Target, ribonuclease P protein component 2 from Methanosarcinaceae: MEPLLPTLRLRKRYVAIEVLGANVSRESVISAVSSAGASLLGDVGFAAAGISVYGFENGKGIVKCHHTAVSETIAVLAFISVIDNQRVVVQTLGVSGTVKGAATQFLNGA

Starting binder, a 63-residue minibinder: DEKIEEIIEEKAEDMKEEAVEFLEKIKEAKKKGDNKAAKKAYEKFQEKLNEIRDDFRDEIAEA

Folding the sequences together gives this model.
């Protein structure tokens, strides 16, 4: 198998998010993302989307996914309505091809 | 407070409903191989999320 060309490499996207309505931990966000992802996409679909919480602190964070799954990721995030038995709204603030881009354009130094 | 919690609950439910609707439309578009329908569904979904976000901001600011 030849080495992959740069344009054929599986690329990542970074979705900046804010969780409103409650103070929730990074671990609770991870659990909520996994539950919503499995519910909406199925276990196989969720795994294929490559969705994971890259970072989360002070109500804001970054969710990583494969570049082919940005639409599904945003839907999974929008689907989350409860974290730790508390009603929340998860807003997607923007998408970037880099962590730095997502943080600097949409967050204040996450 | 209680007004803010009601607004959060309403918008969270609105967002959830839109996400389910969107994914059903994407599933149908992919089943048919209809890339134009998939693109339209995505654009409508984004438009609806923006409306919910703007309404949320306005209602929180007034609460």
């Amino acid at each position: 198998m030849e080495p992959l060309l740069p344009t054929l490499r599986l690329r990542k996207r970074y979705v900046a998010i804010e969780v409103l309505g409650a103070n929730v931990s990074r671990e609770s966000v991870i659990s909520a993302v996994s539950s919503a992802g499995a519910s909406l996409l199925g276990d196989v679909g969720f795994a294929a989307a490559g969705i994971s919480v890259y970072g989360f602190e002070n109500g804001k964070g970054i969710v990583k996914c494969h570049h082919t799954a940005v639409s599904e990721t945003i839907a999974v995030l929008a689907f989350i309505s409860v974290i730790d038995n508390q009603r929340v709204v998860v807003q997607t603030l923007g998408v970037s091809g880099t962590v730095k881009g997502a943080a600097t354009q949409f967050l204040n130094g996450a | 407070d209680e007004k803010i919690e009601e607004i959060i609950e309403e918008k969270a439910e609105d967002m959830k409903e839109e996400a389910v609707e969107f994914l059903e439309k994407i599933k149908e578009a992919k089943k048919k191989g209809d890339n134009k329908a998939a693109k339209k569904a995505y654009e409508k979904f984004q438009e609806k999320l923006n409306e919910i976000r703007d309404d949320f901001r306005d209602e929180i600011a007034e609460a």

The site on the target combined a largely nonpolar helical surface (Leu40, Leu41 and the stretch from Ser71 to Phe79), strands carrying Leu20 and Val89 to Thr92, and loops carrying Gly21, Ser81, Arg87 and Val88. The binder lay against it with two helices. All structures and binding effects described here were computed, and none was measured. Each step made one or two substitutions in the template, the best design up to that point, and was compared with it.

## Step 1: Position 15

Met15→Val was predicted to be harmful. In the binder's first helix, methionine had rested against target Ala78, and the variant had no reliable docked position. Valine is shorter and less suited to helices, so it may have lost reach or unsettled the backbone. Met15 stayed.

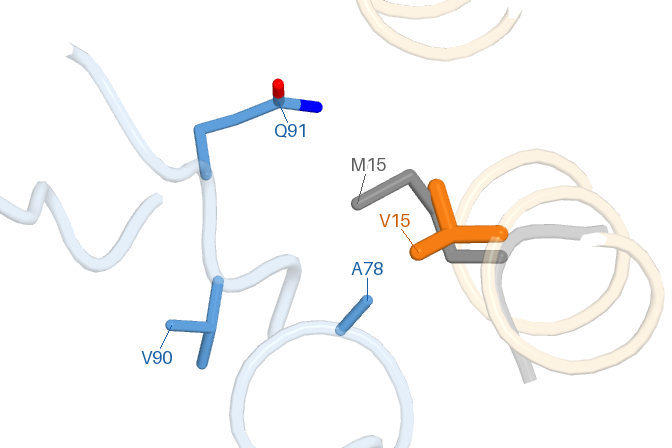
Met15→Val near target Ala78, Val90 and Gln91, with the old side chain gray, the new one orange and target residues blue. These views use one predicted model apiece and draw its polar contacts as dashes; the text counts only contacts that most of the models share.

## Step 2: Positions 12 and 53

Together, Ala12→Phe and Arg53→Gln were predicted to be harmful, and neither was kept. Binder Ala12 had touched target Ser81, while Arg53, in the second helix, had lain against target Gln91. The variant could not be placed with confidence. A ring at position 12 might have crowded the loop, but the two effects could not be separated.

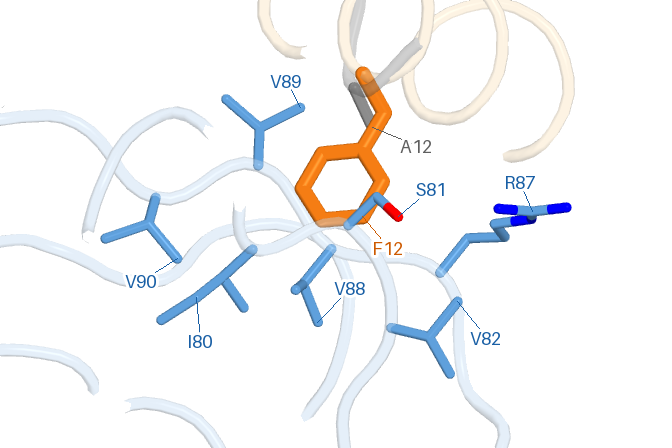
Ala12→Phe, overlaid on the template's pose, near target Ser81, Arg87 and Val88.

## Step 3: Positions 9 and 23

Glu9→Asp with Leu23→Lys was predicted to be harmful. Binder Glu9 had contacted target Arg87, and Leu23 had nestled against target Leu40, Leu41 and Ala75. No dependable complex emerged. Placing a charge among those nonpolar groups was a plausible cause, although the shorter acid could also have contributed. The template was unchanged.

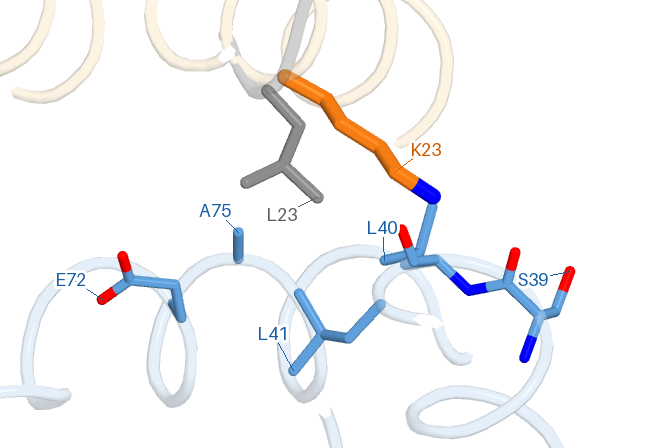
Leu23→Lys, overlaid on the template's pose, beside target Leu40, Leu41, Glu72 and Ala75.

## Step 4: Position 8

Ile8→Val was predicted to be helpful and entered the template. Despite having one carbon fewer, valine met the same target residues: Gly21, Arg87 and Val88. Elsewhere, binder Phe56 gained contact with target Val89, while binder Leu23 lost target Ala75. The smaller side chain may have let the helices settle differently against the strands.

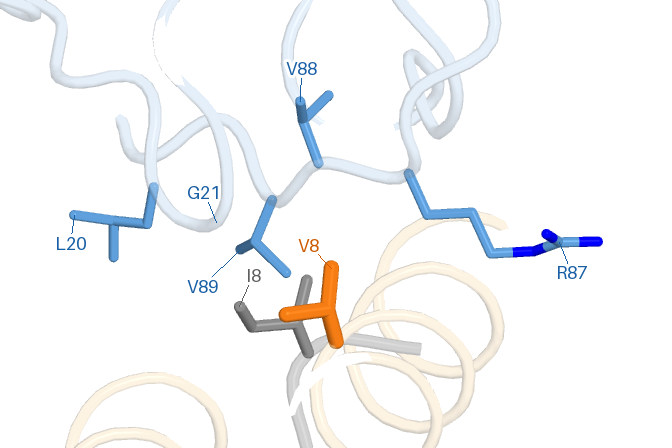
Ile8→Val beside target Gly21, Arg87 and Val88.

## Step 5: Position 23

The prediction for Leu23→Asn was a harmful one, so leucine remained. In the template it packed against target Leu40, Leu41 and Glu72, whereas the variant's placement was uncertain. Asparagine is similar in size but polar, which suggested that this position needed a hydrophobic side chain.

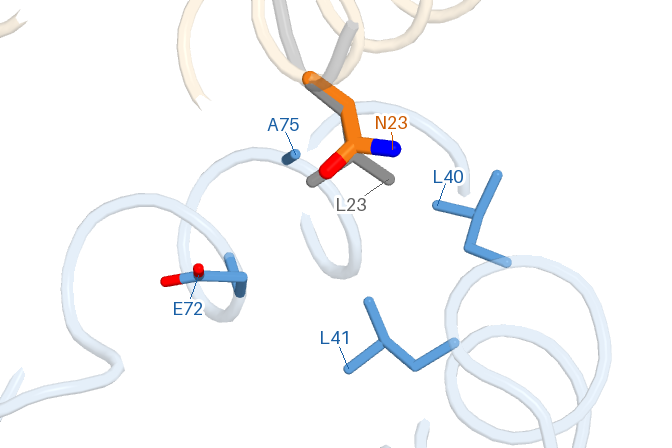
Leu23→Asn, overlaid on the template's pose, among target Leu40, Leu41, Glu72 and Ala75.

## Step 6: Position 9

Glu9→Ala was predicted to be helpful and was carried forward. The template's glutamate had formed a salt bridge with target Arg87. Alanine gave that up but still touched the arginine, now with a hydrogen bond from the binder's backbone, and binder Leu23 regained target Ala75. Exposed salt bridges often contribute little, and a compact, helix-favoring residue may have fitted better here.

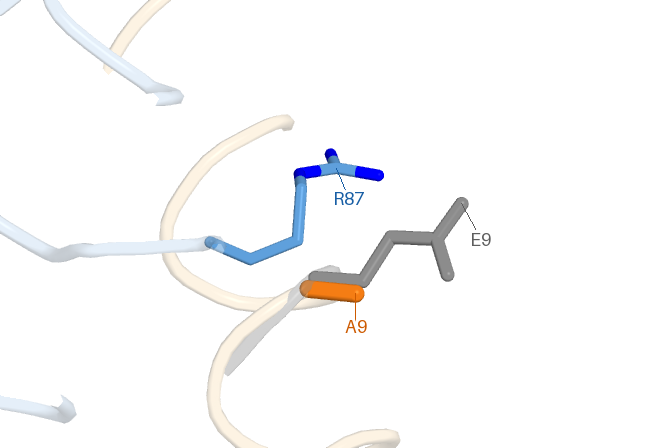
Glu9→Ala next to target Arg87.

## Step 7: Positions 16 and 26

Lys16→Val and Ile26→Thr, made together, were predicted to be very harmful and were dropped. Binder Lys16 had lain against target Phe79, and Ile26 against target Ser71. The variant yielded no trustworthy pose. Both replacements removed hydrocarbon from the first helix, and either could have been responsible.

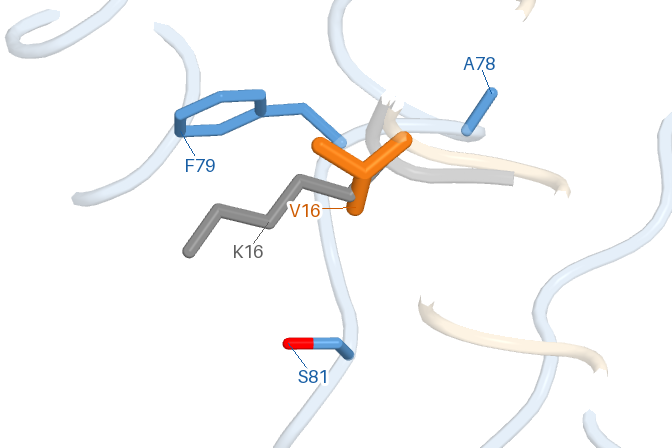
Lys16→Val near target Ala78, Phe79 and Ser81.

## Step 8: Position 16

On its own, Lys16→His was predicted to be very harmful. The variant could not be docked convincingly, so no new contacts could be read. Lysine's long, flexible chain can lie along an aromatic ring such as target Phe79, and a shorter, stiffer histidine may have been a poor substitute. Lys16 was retained.

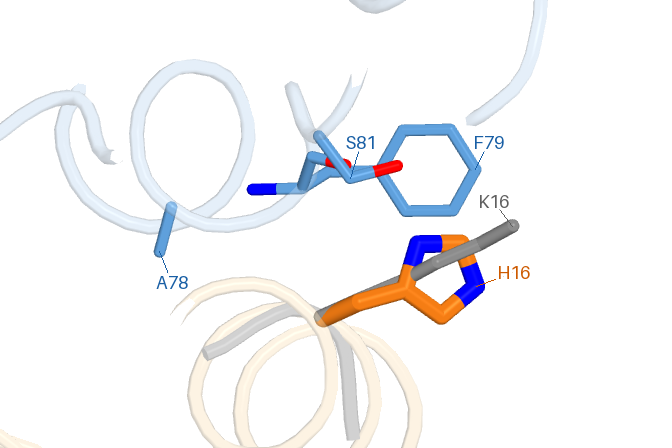
Lys16→His near target Ala78, Phe79 and Ser81.

## Step 9: Position 53

Arg53→Trp was predicted to be harmless, with no clear gain, so the template kept arginine. Tryptophan preserved the contact with target Gln91 and extended to target Thr92, while binder Leu49 reached target Ala78. This position appeared to tolerate very different chemistry, but extra contact alone brought no advantage.

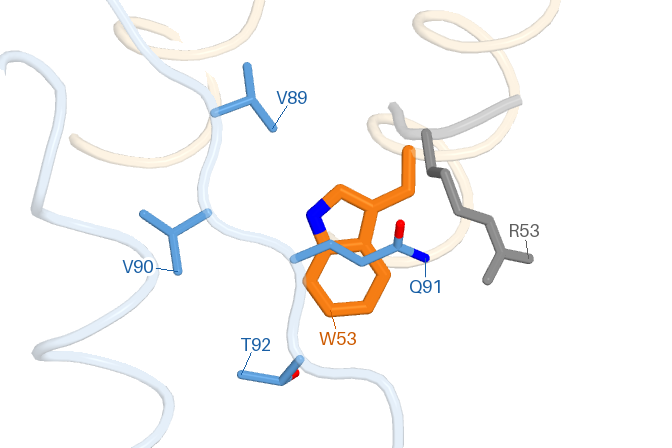
Arg53→Trp beside target Gln91 and Thr92.

## Step 10: Positions 16 and 26

Pairing Lys16→Leu with Ile26→Ser was predicted to be very harmful, and both were discarded. The original residues had met target Phe79 and Ser71, respectively, and the variant lacked a credible binding position. Leucine might have seemed a natural partner for an aromatic ring, but its effect could not be disentangled from the loss of bulk at binder position 26.

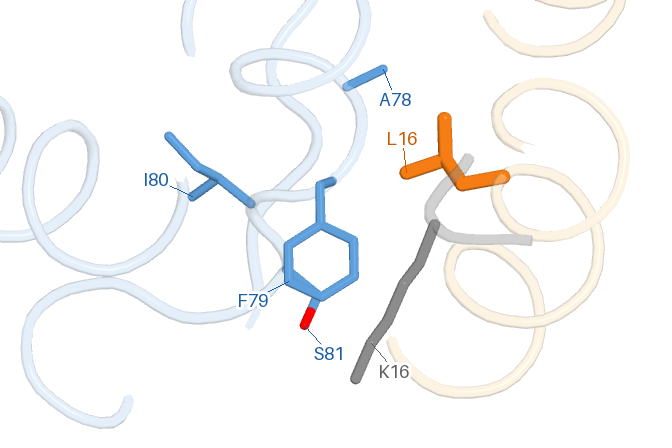
Lys16→Leu, overlaid on the template's pose, near target Ala78, Phe79 and Ser81.

## Step 11: Position 15

Met15→Arg joined the template after it was predicted to be helpful. Arginine kept methionine's contacts with target Ala78 and Val89, reached target Gln91, and hydrogen-bonded to the backbone of target Val90. Binder Leu49 also met target Ala78. A long stem with a hydrogen-bonding tip probably suited this spot by spanning from helix to strand, which the valine of step 1 would have been too short to do.

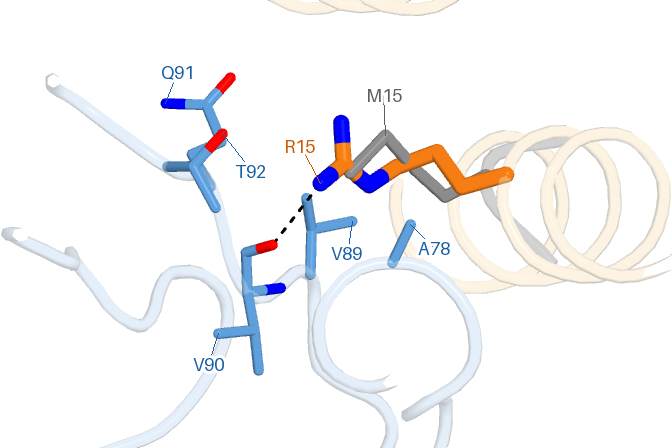
Met15→Arg beside target Ala78, Val89, Val90 and Gln91.

## Step 12: Position 9

The reversion Ala9→Glu was predicted to be very harmful, and alanine stayed. Glutamate restored the salt bridge to target Arg87, but binder Phe56 lost contact with target Val89. As in step 6, the charge pair did not pay off, perhaps because the longer side chain disturbed how the binder sat.

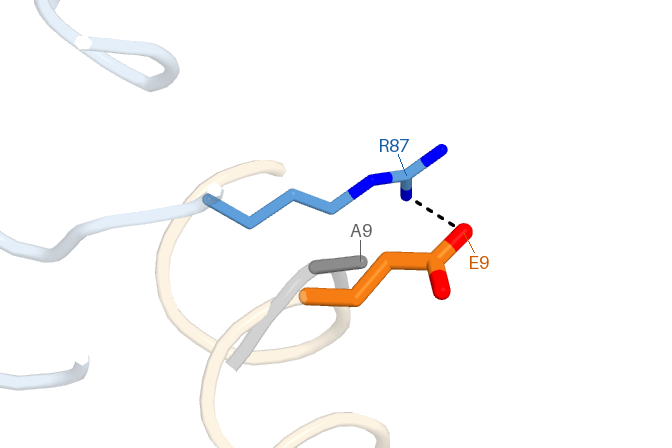
Ala9→Glu next to target Arg87.

## Step 13: Position 19

A very harmful effect was predicted for Ala19→Leu, which was set aside. Binder Ala19 had fitted against target Ala75, Ala78 and Phe79, and with leucine no reliable complex was found. The helices probably approached too closely here to admit a larger side chain, even a hydrophobic one.

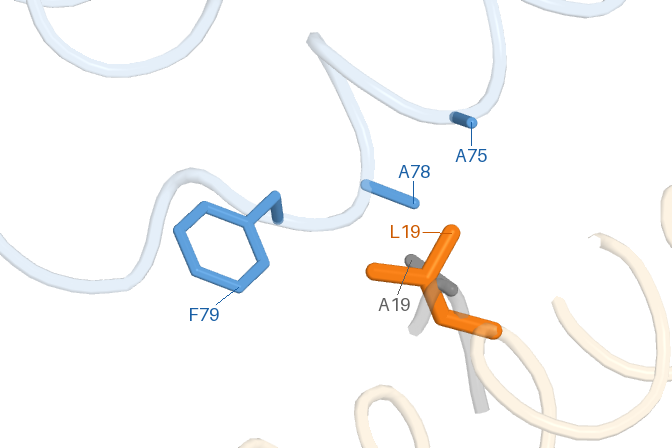
Ala19→Leu facing target Ala75, Ala78 and Phe79.

## Step 14: Positions 8 and 12

Val8→Phe combined with Ala12→His was predicted to be very harmful, so neither was adopted. The binder shifted on the target. Phe8 kept target Arg87 but lost Gly21 and Val88, and His12 touched target Phe79 instead of Ser81. Binder Arg15 left target Ala78 and traded its hydrogen bond to the target's Val90 backbone for one to Ile80. The added bulk probably displaced the helix, though neither ring could be singled out.

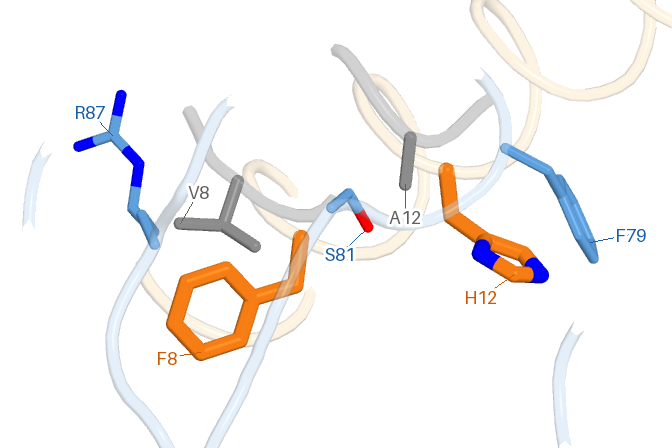
Val8→Phe and Ala12→His near target Phe79, Ser81 and Arg87, with the old binder overlaid on the new pose.

## Step 15: Position 45

Phe45→Gln was predicted to be very harmful. From the binder's second helix, the ring had covered target Ile74 and Ala75, and without it the docking became uncertain. A polar amide was presumably a poor match for that nonpolar surface. The template kept Phe45.

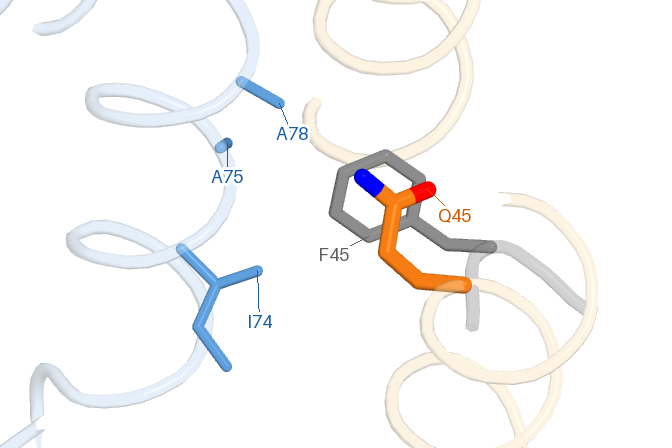
Phe45→Gln facing target Ile74, Ala75 and Ala78.

## Step 16: Position 9

For Ala9→Lys, the predicted effect was very harmful, and alanine again remained. Lysine still touched target Arg87 but brought a positive charge close to it, and binder Phe56 lost target Val89. Repulsion may have contributed. However, glutamate had cost the same contact despite its opposite charge, which pointed to size as a shared problem.

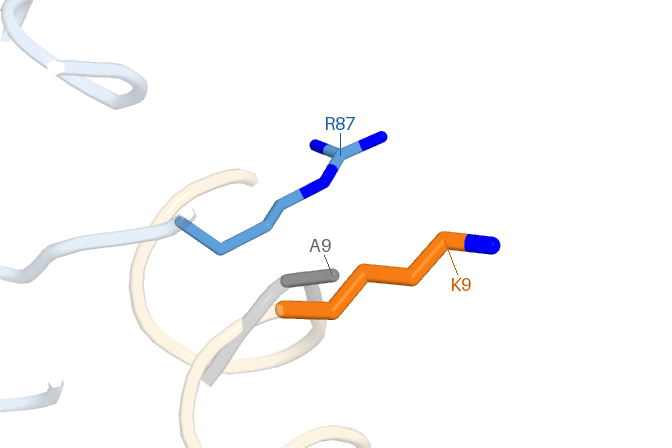
Ala9→Lys next to target Arg87.

## Step 17: Position 13

Glu13→Asp was predicted to be helpful and became part of the template. Both acids formed a salt bridge from the binder's first helix to target Arg87, so the contacts did not explain the gain. The shorter side chain may have held the pairing with less loss of flexibility.

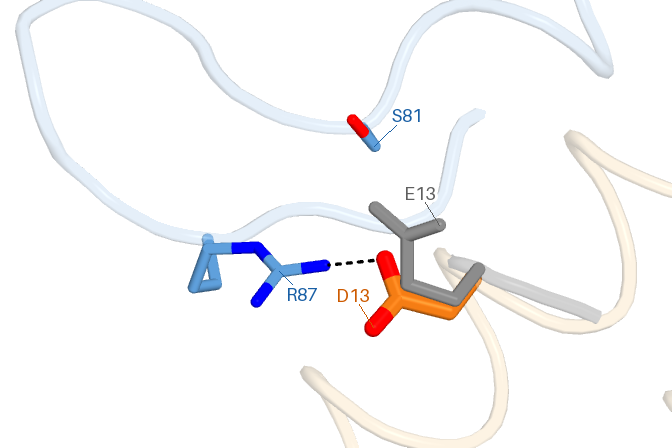
Glu13→Asp near target Ser81 and Arg87.

## Step 18: Position 16

Tried on the updated template, Lys16→His was again predicted to be very harmful and was not kept. This time the contacts could be read: histidine packed against target Phe79, as lysine had, and hydrogen-bonded to its backbone. However, binder Leu23 lost target Glu72, and binder Tyr42 lost target Ile74. The new bond may have come at the expense of the fit farther along the interface.

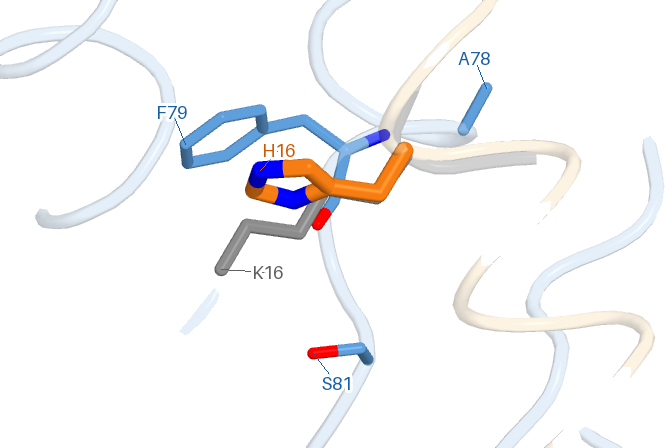
Lys16→His beside target Ala78, Phe79 and Ser81.

## Step 19: Positions 23 and 42

Leu23→Ile together with Tyr42→Phe was predicted to be helpful, and both were kept. Isoleucine retained leucine's contacts with target Leu40, Glu72 and Ala75 and added Leu41. In the second helix, phenylalanine met target Ser71 and Ile74 just as tyrosine had, while binder Arg53 lost target Gln91. A better shape at position 23 or removal of the hydroxyl at position 42 could have helped, but neither was tested alone.

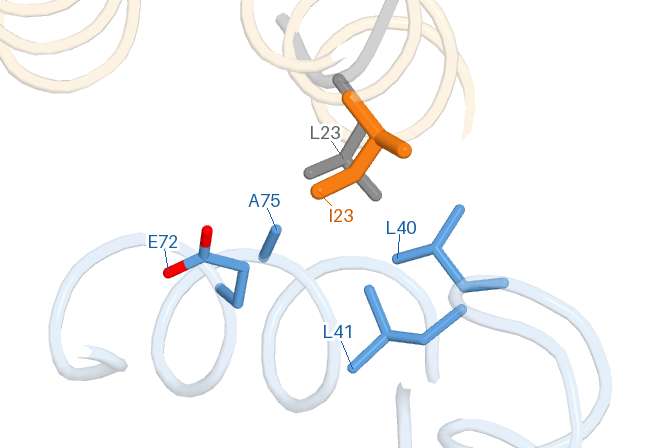
Leu23→Ile among target Leu40, Leu41, Glu72 and Ala75.

## The resulting design

The best design overall carried Ile8→Val, Glu9→Ala, Glu13→Asp, Met15→Arg, Leu23→Ile and Tyr42→Phe. It was predicted to be a large improvement on the starting binder, with a confidently modelled interface.

Final binder: DEKIEEIVAEKADDRKEEAVEFIEKIKEAKKKGDNKAAKKAFEKFQEKLNEIRDDFRDEIAEA

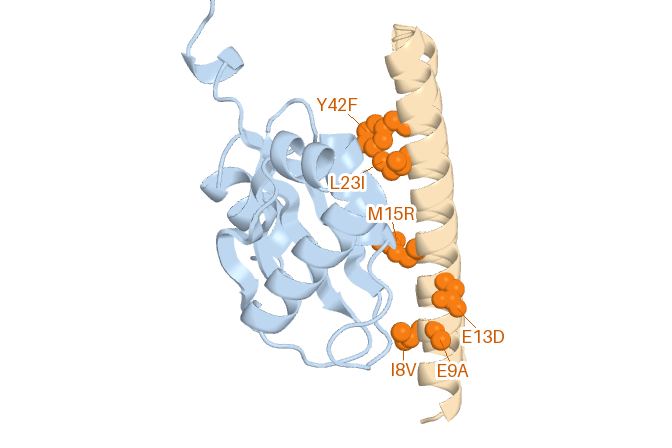
The whole final complex, with the target pale blue, the binder pale orange and the side chains that differ from the start as orange spheres.

## What this target wants

The predictions favored hydrophobic cover for the target's helices: binder Ile23 against Leu40, Leu41 and Ala75, and Phe45 against Ile74 and Ala75. Binder Ala19 apparently needed to stay small, while Lys16 was preferred to histidine beside target Phe79. Binder Phe22, Phe42, Leu49 and Phe56 and a salt bridge from Lys30 to target Glu72 also belonged to the modelled interface, though none was tested individually.

Near the target's loops, the predictions favored compact residues at binder positions 8, 9 and 12, with the salt bridge to target Arg87 supplied by Asp13. Position 15 did best with arginine, long enough to reach the backbone of target Val90.

They argued against polar replacements at binder positions 23 and 45, extra bulk at 19 or at 8 and 12 together, long charged side chains at 9, valine at 15, and replacing Lys16 and Ile26 together. A new hydrogen bond or salt bridge was not enough to improve the predicted binding when packing elsewhere was lost.